Tuning a minibinder against a DUF567 domain protein

The starting design is an 80-residue helical minibinder, modelled with its first and third helices resting against a DUF567 domain protein from the Aspergillaceae. All structures and binding outcomes here are computed, and none has been measured.

Target sequence: MSEPYLQPVSEPIVSSERFIATDTQVLVLKERILSLSGDNFDITLGDGMPLLKVTGALLSVPGRKKVKDMHRNLLFDIRKEHMHVHTTYVMEDPGRNKICEIRNSHKFIGSKATAIYTDRYGKQVLLVMKGNWNARAAQIVNESTEEPVARISRKRFTARHIFFGQDTYNVTVAPGVDMPMVAGLCICFDEKNND

Starting binder sequence: SETEGMSPENKYYFTRVNEGFNRLAAEFKKQGKDKTEKYKQLVALYNQAKKEAKALAKQGKSIKELVLSYVAKVQVVLDQ

Co-folded model of the target and the binder:
């Protein structure tokens, strides 16, 4: 049994220097985060250390979540957008700038979800979900470098899951990659693949 | 009922023990492993945890640490 590992990316993906993974990291995410309004919870590292807070919209503003640091400073929010024949998802920074858009790459050839992420320097990075998300056998790949930036792993059948009923999954993050970005992508991909 | 008179915290943890064990037992039965020594160990852990939890709850004491300890012991058995 080996510990999770991803090679450092050749081209770092930087939003904020505070949250770049310096070695391989694991995030623990709850399933179907965008489906529940009013929920508040933490996204943790694999060892249980809290990393991010996710807060729900008020009851009158469903389908929007805010992602914050542990001091409750907003990093970005996530919202659904219904401007097309299919749902797209948008991440916006505190200034209302669109930093990511998640959409289908082509609906005829089998729903590969694609994200266009804008880093802190204004550079666009095309990120593609590959594999089977619902089987938790998927990864997020930088399309231009072909390098995995994150990998989704299947929930283990553990005593913790059996007794506390938490529906979570693990996300392995490559060194050089912004962890809040990966969390936001996973929240969107998880919702998109369940609809 | 087994949780009548418990504090909200103790009721939550006691319910986690019962429902969690029911899920565990159902999985072992589904796999045909409900006559193995491993399963017998899990049943014994469950019965002991319930007994101790009821005793603590009667004293008005929190059962949280007992339940967390029980879950940890279950993990050890599952990893064997």
């Amino acid at each position: 049994m080996s510990e999770p590992y991803l090679q450092p990316v050749s081209e770092p993906i930087v939003s904020s220097e505070r949250f770049i993974a310096t070695d391989t990291q694991v995030l623990v995410l709850k399933e179907r985060i965008l489906s529940l309004s009013g929920d508040n919870f933490d996204i943790t590292l694999g060892d249980g250390m809290p990393l991010l807070k996710v807060t729900g919209a008020l009851l009158s503003v469903p389908g929007r979540k805010k992602v914050k640091d542990m001091h409750r400073n907003l990093l970005f929010d996530i919202r659904k957008e219904h401007m097309h024949v299919h749902t797209t998802y948008v991440m916006e920074d505190p200034g209302r700038n669109k930093i990511c858009e998640i959409r289908n790459s082509h609906k005829f050839i089998g729903s590969k979800a694609t994200a266009i992420y804008t880093d802190r320097y204004g550079k666009q990075v095309l990120l593609v979900m590959k594999g089977n998300w619902n089987a938790r056998a998927a990864q997020i790949v930088n399309e231009s470098t072909e390098e995995p930036v994150a990998r989704i792993s299947r929930k283990r059948f553990t005593a913790r899951h059996i007794f506390f009923g938490q529906d979570t999954y693990n996300v392995t993050v490559a060194p050089g990659v912004d962890m809040p970005m990966v969390a936001g992508l996973c929240i969107c991909f998880d919702e998109k693949n369940n609809d | 009922s087994e949780t009548e008179g418990m504090s909200p915290e103790n009721k939550y943890y006691f319910t986690r023990v019962n429902e969690g064990f029911n899920r565990l037992a159902a999985e072992f039965k589904k796999q045909g492993k409900d006559k193995t020594e491993k399963y017998k160990q899990l049943v014994a852990l469950y019965n002991q945890a319930k007994k101790e939890a009821k005793a603590l709850a009667k004293q008005g004491k929190s059962i949280k640490e007992l339940v967390l300890s029980y879950v940890a012991k279950v993990q050890v058995v599952l990893d064997q």

The binder gathers around a short, greasy target helix bearing Ala159, Ile162, Phe163 and Phe164. From the binder's first helix, Tyr13 and Arg16 lean on Phe164, Leu24 meets Ile162, Arg23 hydrogen-bonds to the Ile162 backbone, and Glu27 reaches Phe157 in the preceding loop. From its third helix, Leu68, Tyr70, Val71, Val74 and Leu78 share Ala159, Phe163 and Phe164 between them, while Gln75 hydrogen-bonds to the Ala159 backbone.

Each variant makes swaps in the binder and is compared with the template, the best design up to that point.

True or false: the variant with R16G, V71M and L78V is predicted to bind less tightly than the template. True, and it finds no reliable pose. Gly16 gives up the side chain that lay against the target's Phe164, Val78 shortens the reach toward Ala159, and Met71 puts a longer chain where valine nestled among Ala159, Phe163 and Phe164. Any of these could be responsible.

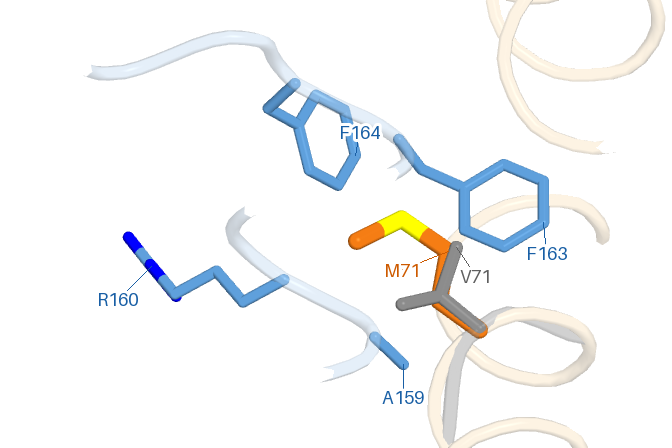
V71M on the template's pose near Ala159, Arg160, Phe163 and Phe164, with the old side chain gray, the new one orange and target residues blue. Here and below, any dashes link polar atoms that lie close in one sampled model; the text goes by what most predictions agree on, which may be fewer bonds.

Would N47K be expected to raise or lower binding? Neither; it likely leaves binding unchanged. Position 47 is on the binder's second helix, where neither asparagine nor lysine keeps in touch with the target, so the added charge has no evident partner.

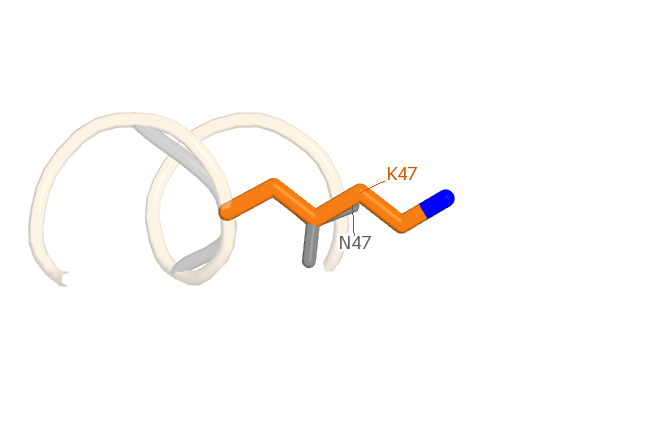
N47K, with no target residue close enough to draw.

Were the binder to carry F21Y, how would it fare? Likely on par with the template. Phe21, in the first helix, only grazes the target's Phe163, and tyrosine does the same. The ring is preserved and the extra hydroxyl gains no contact.

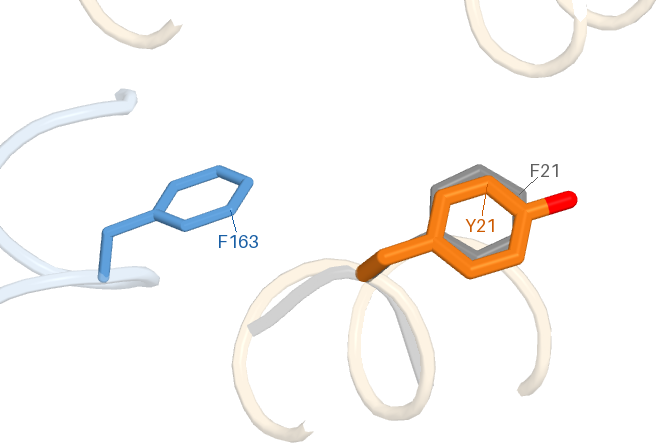
F21Y beside the target's Phe163.

True or false: E27K weakens predicted binding. False; it stays roughly equal. Glutamate and lysine both lie against the target's Phe157. Since reversing the charge matters so little, the contact probably relies on the carbon stretch that both side chains share.

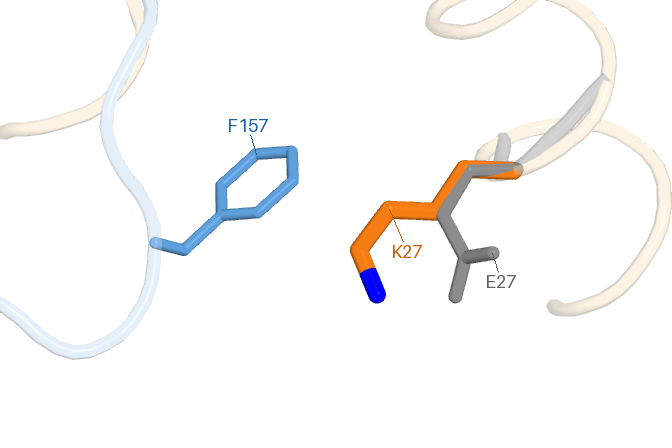
E27K beside the target's Phe157.

Should we expect G20W to raise or lower binding? Lower it, most likely. Gly20, in the first helix, brushes the target's Ile162 and Phe163, and with tryptophan there the model cannot place the binder with confidence. Glycine presumably leaves room for the target helix that a bulky double ring takes away.

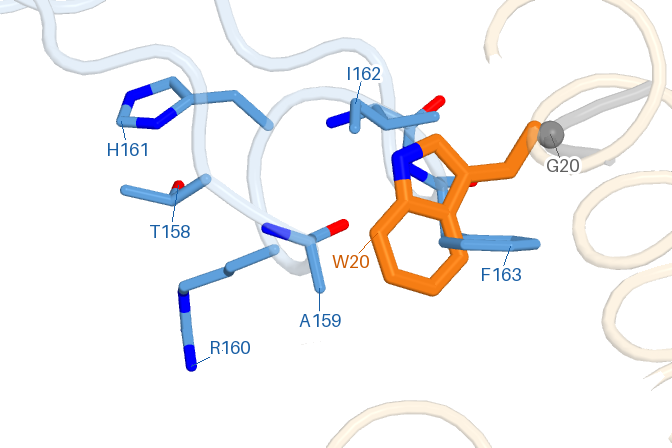
G20W on the template's pose, near the target stretch from Thr158 to Phe163.

How would a binder carrying V71G fare? Likely worse than the template, with no dependable pose. Val71 sits at the center of the interface, touching the target's Ala159, Phe163 and Phe164. Glycine removes that hydrophobic filling and is also a poor helix former, and either could explain the loss.

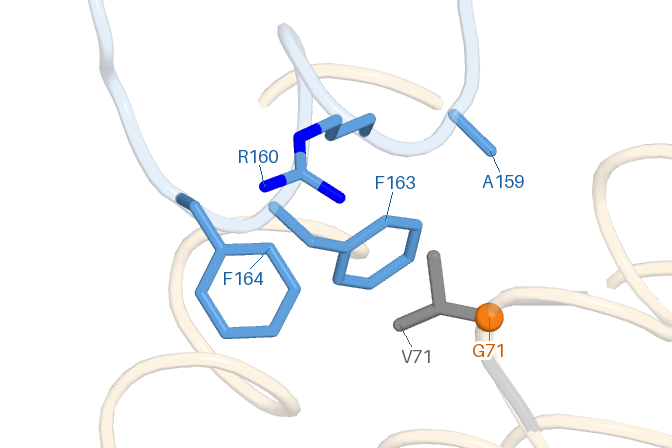
V71G on the template's pose, near the target's Ala159, Arg160, Phe163 and Phe164.

True or false: combining E27D, L68P and V74A gives weaker predicted binding. True, and the binder's placement becomes uncertain. Asp27 has less reach toward the target's Phe157, Ala74 offers less surface to Ala159 and Phe163, and Pro68 replaces a leucine that touched Phe164. A proline within the third helix is a natural suspect, but this variant cannot separate the swaps.

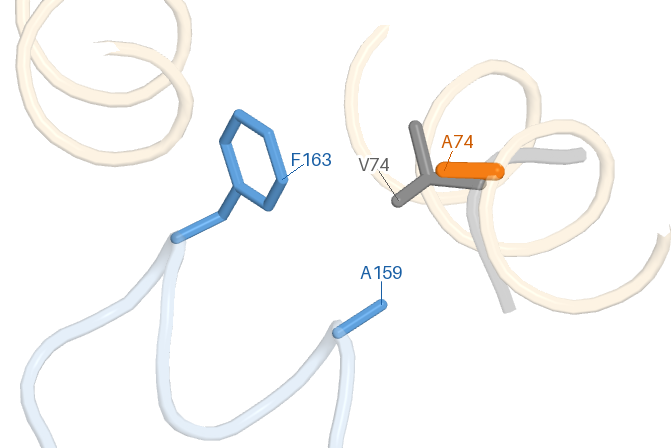
V74A on the template's pose, near the target's Ala159 and Phe163.

Would V17S, E52D and S69R together be expected to raise or lower binding? Raise it, and by a large margin. Position 17 skims the target's Phe163 before and after, and position 52, on the second helix, stays out of contact. Ser69 had no lasting partner, but Arg69 forms a salt bridge with the target's Asp47 and lies against Gly48. Elsewhere, the binder's Tyr12 now meets Phe164, and its Lys64 touches and forms a salt bridge with Asp42.

The binder thus gains a foothold on an acidic patch next to the target helix. Arg69 is a plausible contributor, though no swap is tested alone. All three go into the new template.

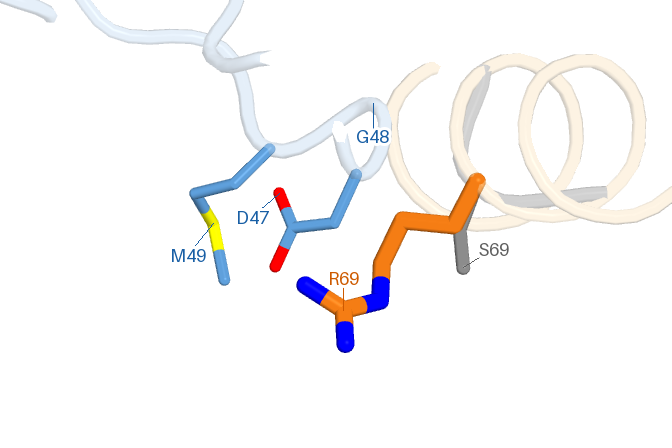
S69R beside the target's Asp47, Gly48 and Met49.

Were the binder to carry E65I, how would it do? Likely better, and this variant becomes the template. Glu65, in the third helix, lay against the target's Met49 and Pro50, and isoleucine keeps those neighbors. Both are nonpolar, so a hydrocarbon side chain probably suits them better than a carboxylate. The binder's Lys64 loses its close packing with Asp42 but keeps the salt bridge.

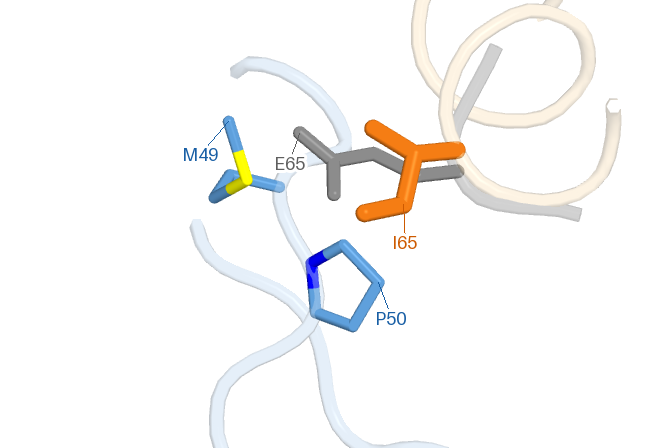
E65I beside the target's Met49 and Pro50.

True or false: the K11R variant is predicted to bind less tightly. False; the two are about level. Position 11, in the first helix, makes no persistent target contact with either residue, and the swap preserves its positive charge.

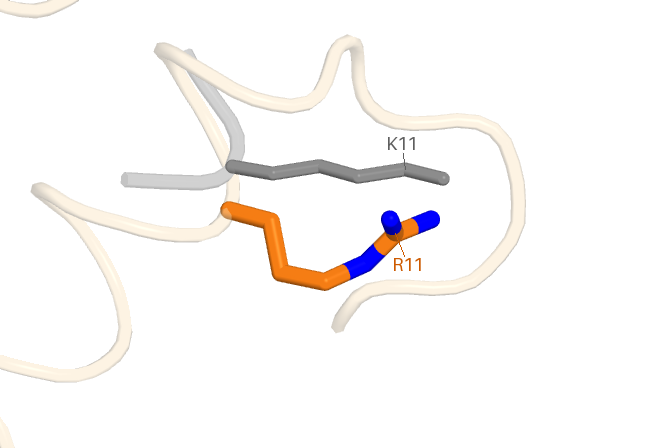
K11R, with no target residue near enough to show.

Is R16I expected to raise or lower binding? Lower it, most likely. In this template, Arg16 rests on the target's Phe164 and hydrogen-bonds to the backbone of Phe163 and Phe164. Isoleucine touches both residues but cannot make those bonds, and the binder's Tyr12 also loses contact with Phe164. The end of the target helix seems to favor a hydrogen-bond donor here over grease alone.

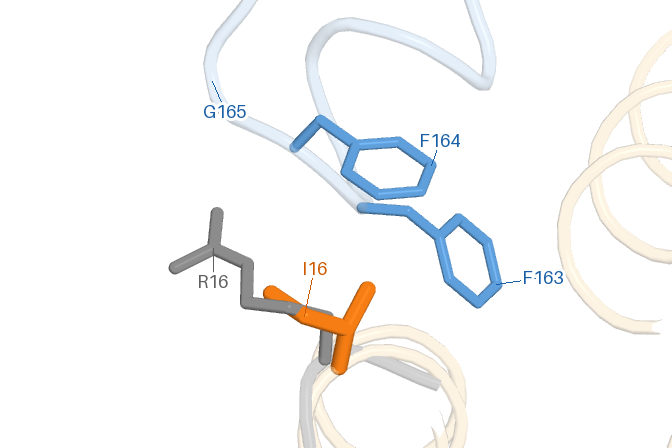
R16I beside the target's Phe163, Phe164 and Gly165.

How would the binder fare with Y70F, A72R and D79S? Likely far worse, and no trustworthy pose emerges. Phe70 drops the hydroxyl from a ring that met the target's Phe163. Arg72 puts a long chain where alanine sat against Asp47. Ser79 cannot keep the salt bridge to Lys155 made by Asp79, which also touched Met1. The blame cannot be assigned to any one swap.

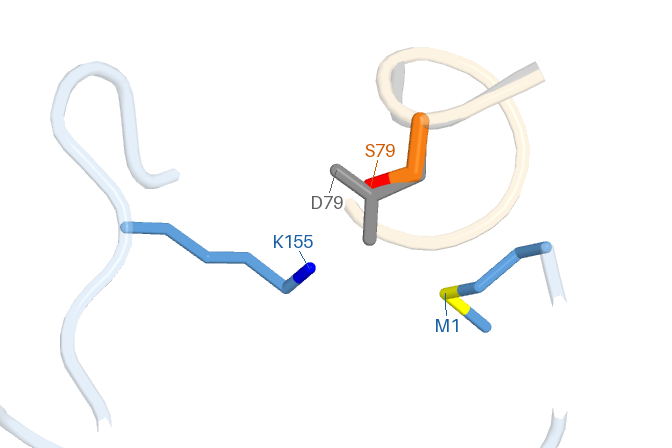
D79S on the template's pose, near the target's Met1 and Lys155.

True or false: A44E, V71Q and Q75L together weaken predicted binding. True, by a wide margin, and the model no longer settles on a pose. Ala44, on the second helix, had no regular target contact. Gln71 brings a polar amide into valine's spot among the target's Ala159, Arg160, Phe163 and Phe164, while Leu75 cannot supply glutamine's hydrogen bond to the Ala159 backbone. Both look costly, though their effects are not separated.

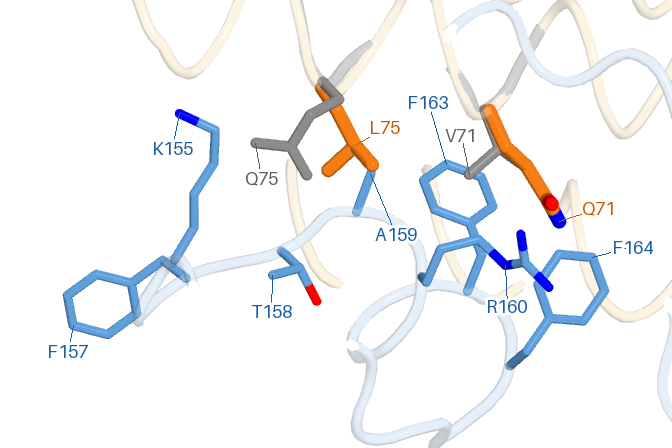
Q75L and V71Q on the template's pose, near target residues including Thr158, Ala159, Phe163 and Phe164.

Would A72K be expected to raise or lower binding? Lower it sharply. Ala72 sits against the target's Asp47, which might seem to invite a positive charge, yet lysine finds no stable partner. The binder's Lys64 loses its salt bridge to Asp42 and Arg16 its bond to the Phe164 backbone, although Leu78 gains contact with Ala159. This suggests that the longer side chain shifts the whole binder.

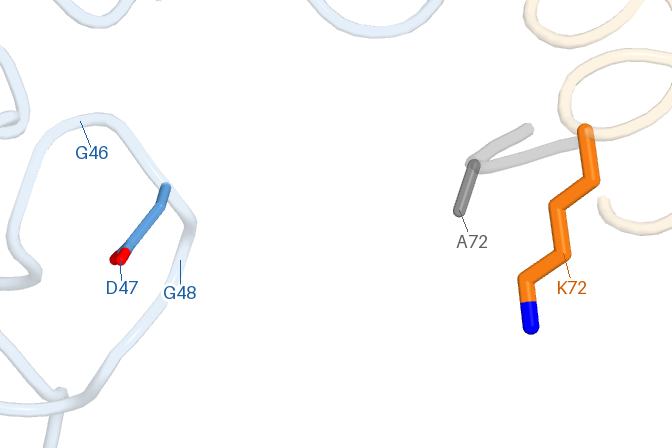
A72K beside the target's Gly46, Asp47 and Gly48.

Were the binder to carry A72N, how would it fare? Likely far worse than the template. Asparagine does hydrogen-bond to the target's Thr44 and Arg160 and touches Gly48, but the same Lys64 salt bridge and Arg16 bond disappear. With charged and neutral replacements both faring badly, the likeliest reading is that position 72 needs to stay small.

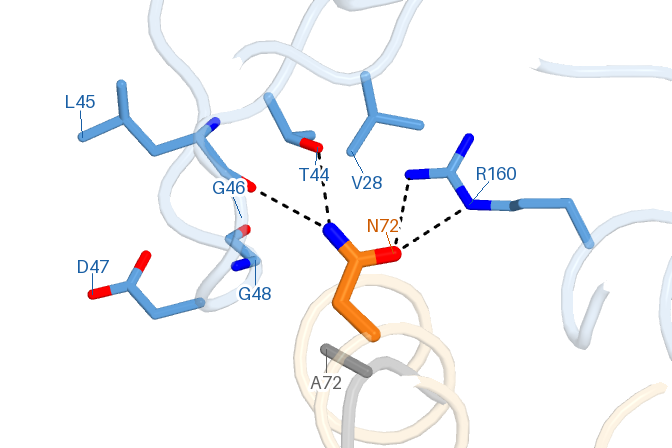
A72N among target residues including Thr44, Asp47, Gly48 and Arg160.

True or false: R23K makes the binder's predicted grip weaker. False; it is modelled to bind more tightly and becomes the template. Arg23, in the first helix, hydrogen-bonded to the backbone of the target's Ile162, whereas lysine only skims that residue. The binder's Arg16 also loses its bond to the Phe164 backbone, keeping the one to Phe163. The contacts do not explain this gain.

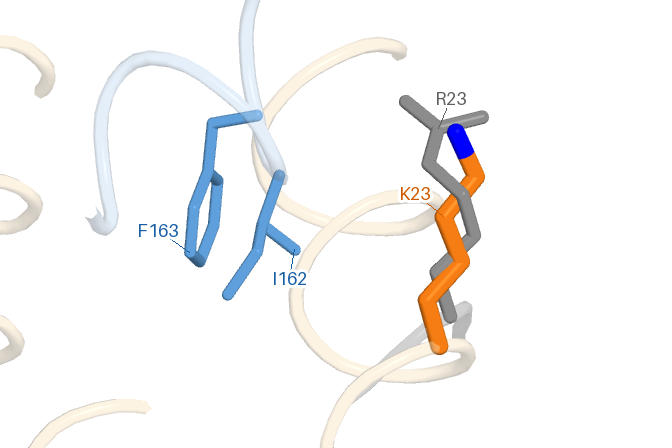
R23K beside the target's Ile162 and Phe163.

Should K64R be expected to raise or lower binding? Lower it, most likely. Lys64 forms a salt bridge with the target's Asp42 while sitting close to the like-charged Lys53. Arginine keeps both relationships and adds packing against Asp42, so the contacts give no clear reason. Its broader charged group may fit less comfortably beside Lys53.

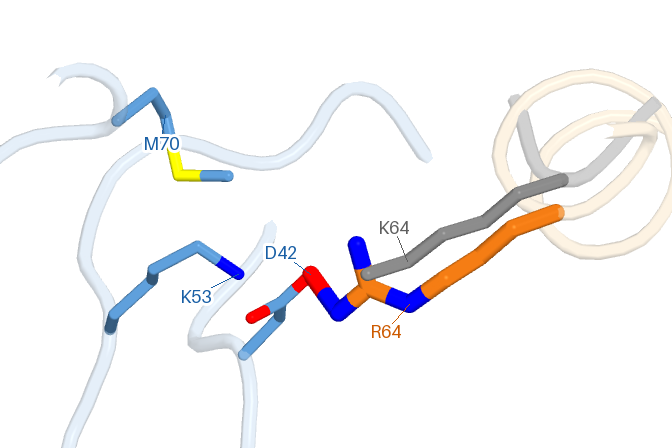
K64R near the target's Asp42, Lys53 and Met70.

The best design overall carries V17S, R23K, E52D, E65I and S69R. It is predicted to bind far better than the starting design, with a confidently modelled interface.

Final binder sequence: SETEGMSPENKYYFTRSNEGFNKLAAEFKKQGKDKTEKYKQLVALYNQAKKDAKALAKQGKSIKILVLRYVAKVQVVLDQ

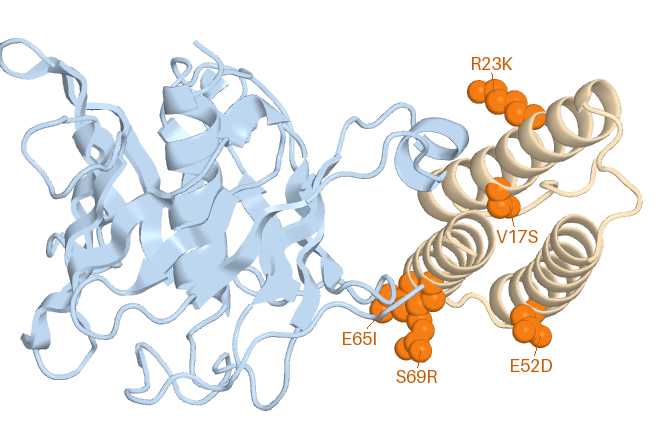
The final complex, with the target pale blue, the binder pale orange and side chains that differ from the start as orange spheres.

What the predictions favor first is a close hydrophobic fit around the target's Phe157, Ala159, Ile162, Phe163 and Phe164. The binder's Val71 is central, supported by aromatic rings at 12, 13 and 70 and aliphatic side chains at 24, 68, 74 and 78. Hydrogen-bond donors complete the fit, with Arg16 reaching the Phe163 backbone and Gln75 the Ala159 backbone.

Around that core, the models favor a nonpolar residue at binder position 65 for the target's Met49 and Pro50, and lysine over arginine at 23 and 64, the latter pairing with Asp42. Asp79 pairs with the target's Lys155, and Arg69 ends up lying along Gly48 and Met49 without its earlier salt bridge, though neither is tested alone. Positions 11, 21, 27 and 47 tolerate the swaps tried.

The predictions argue against bulk at Gly20, enlarging Ala72, hollowing out Val71 and trading away the donor at 16. A proline in the third helix is also best avoided on general chemical grounds. New hydrogen bonds, as Asn72 suggests, are unlikely to help if they disturb how the rest of the binder sits.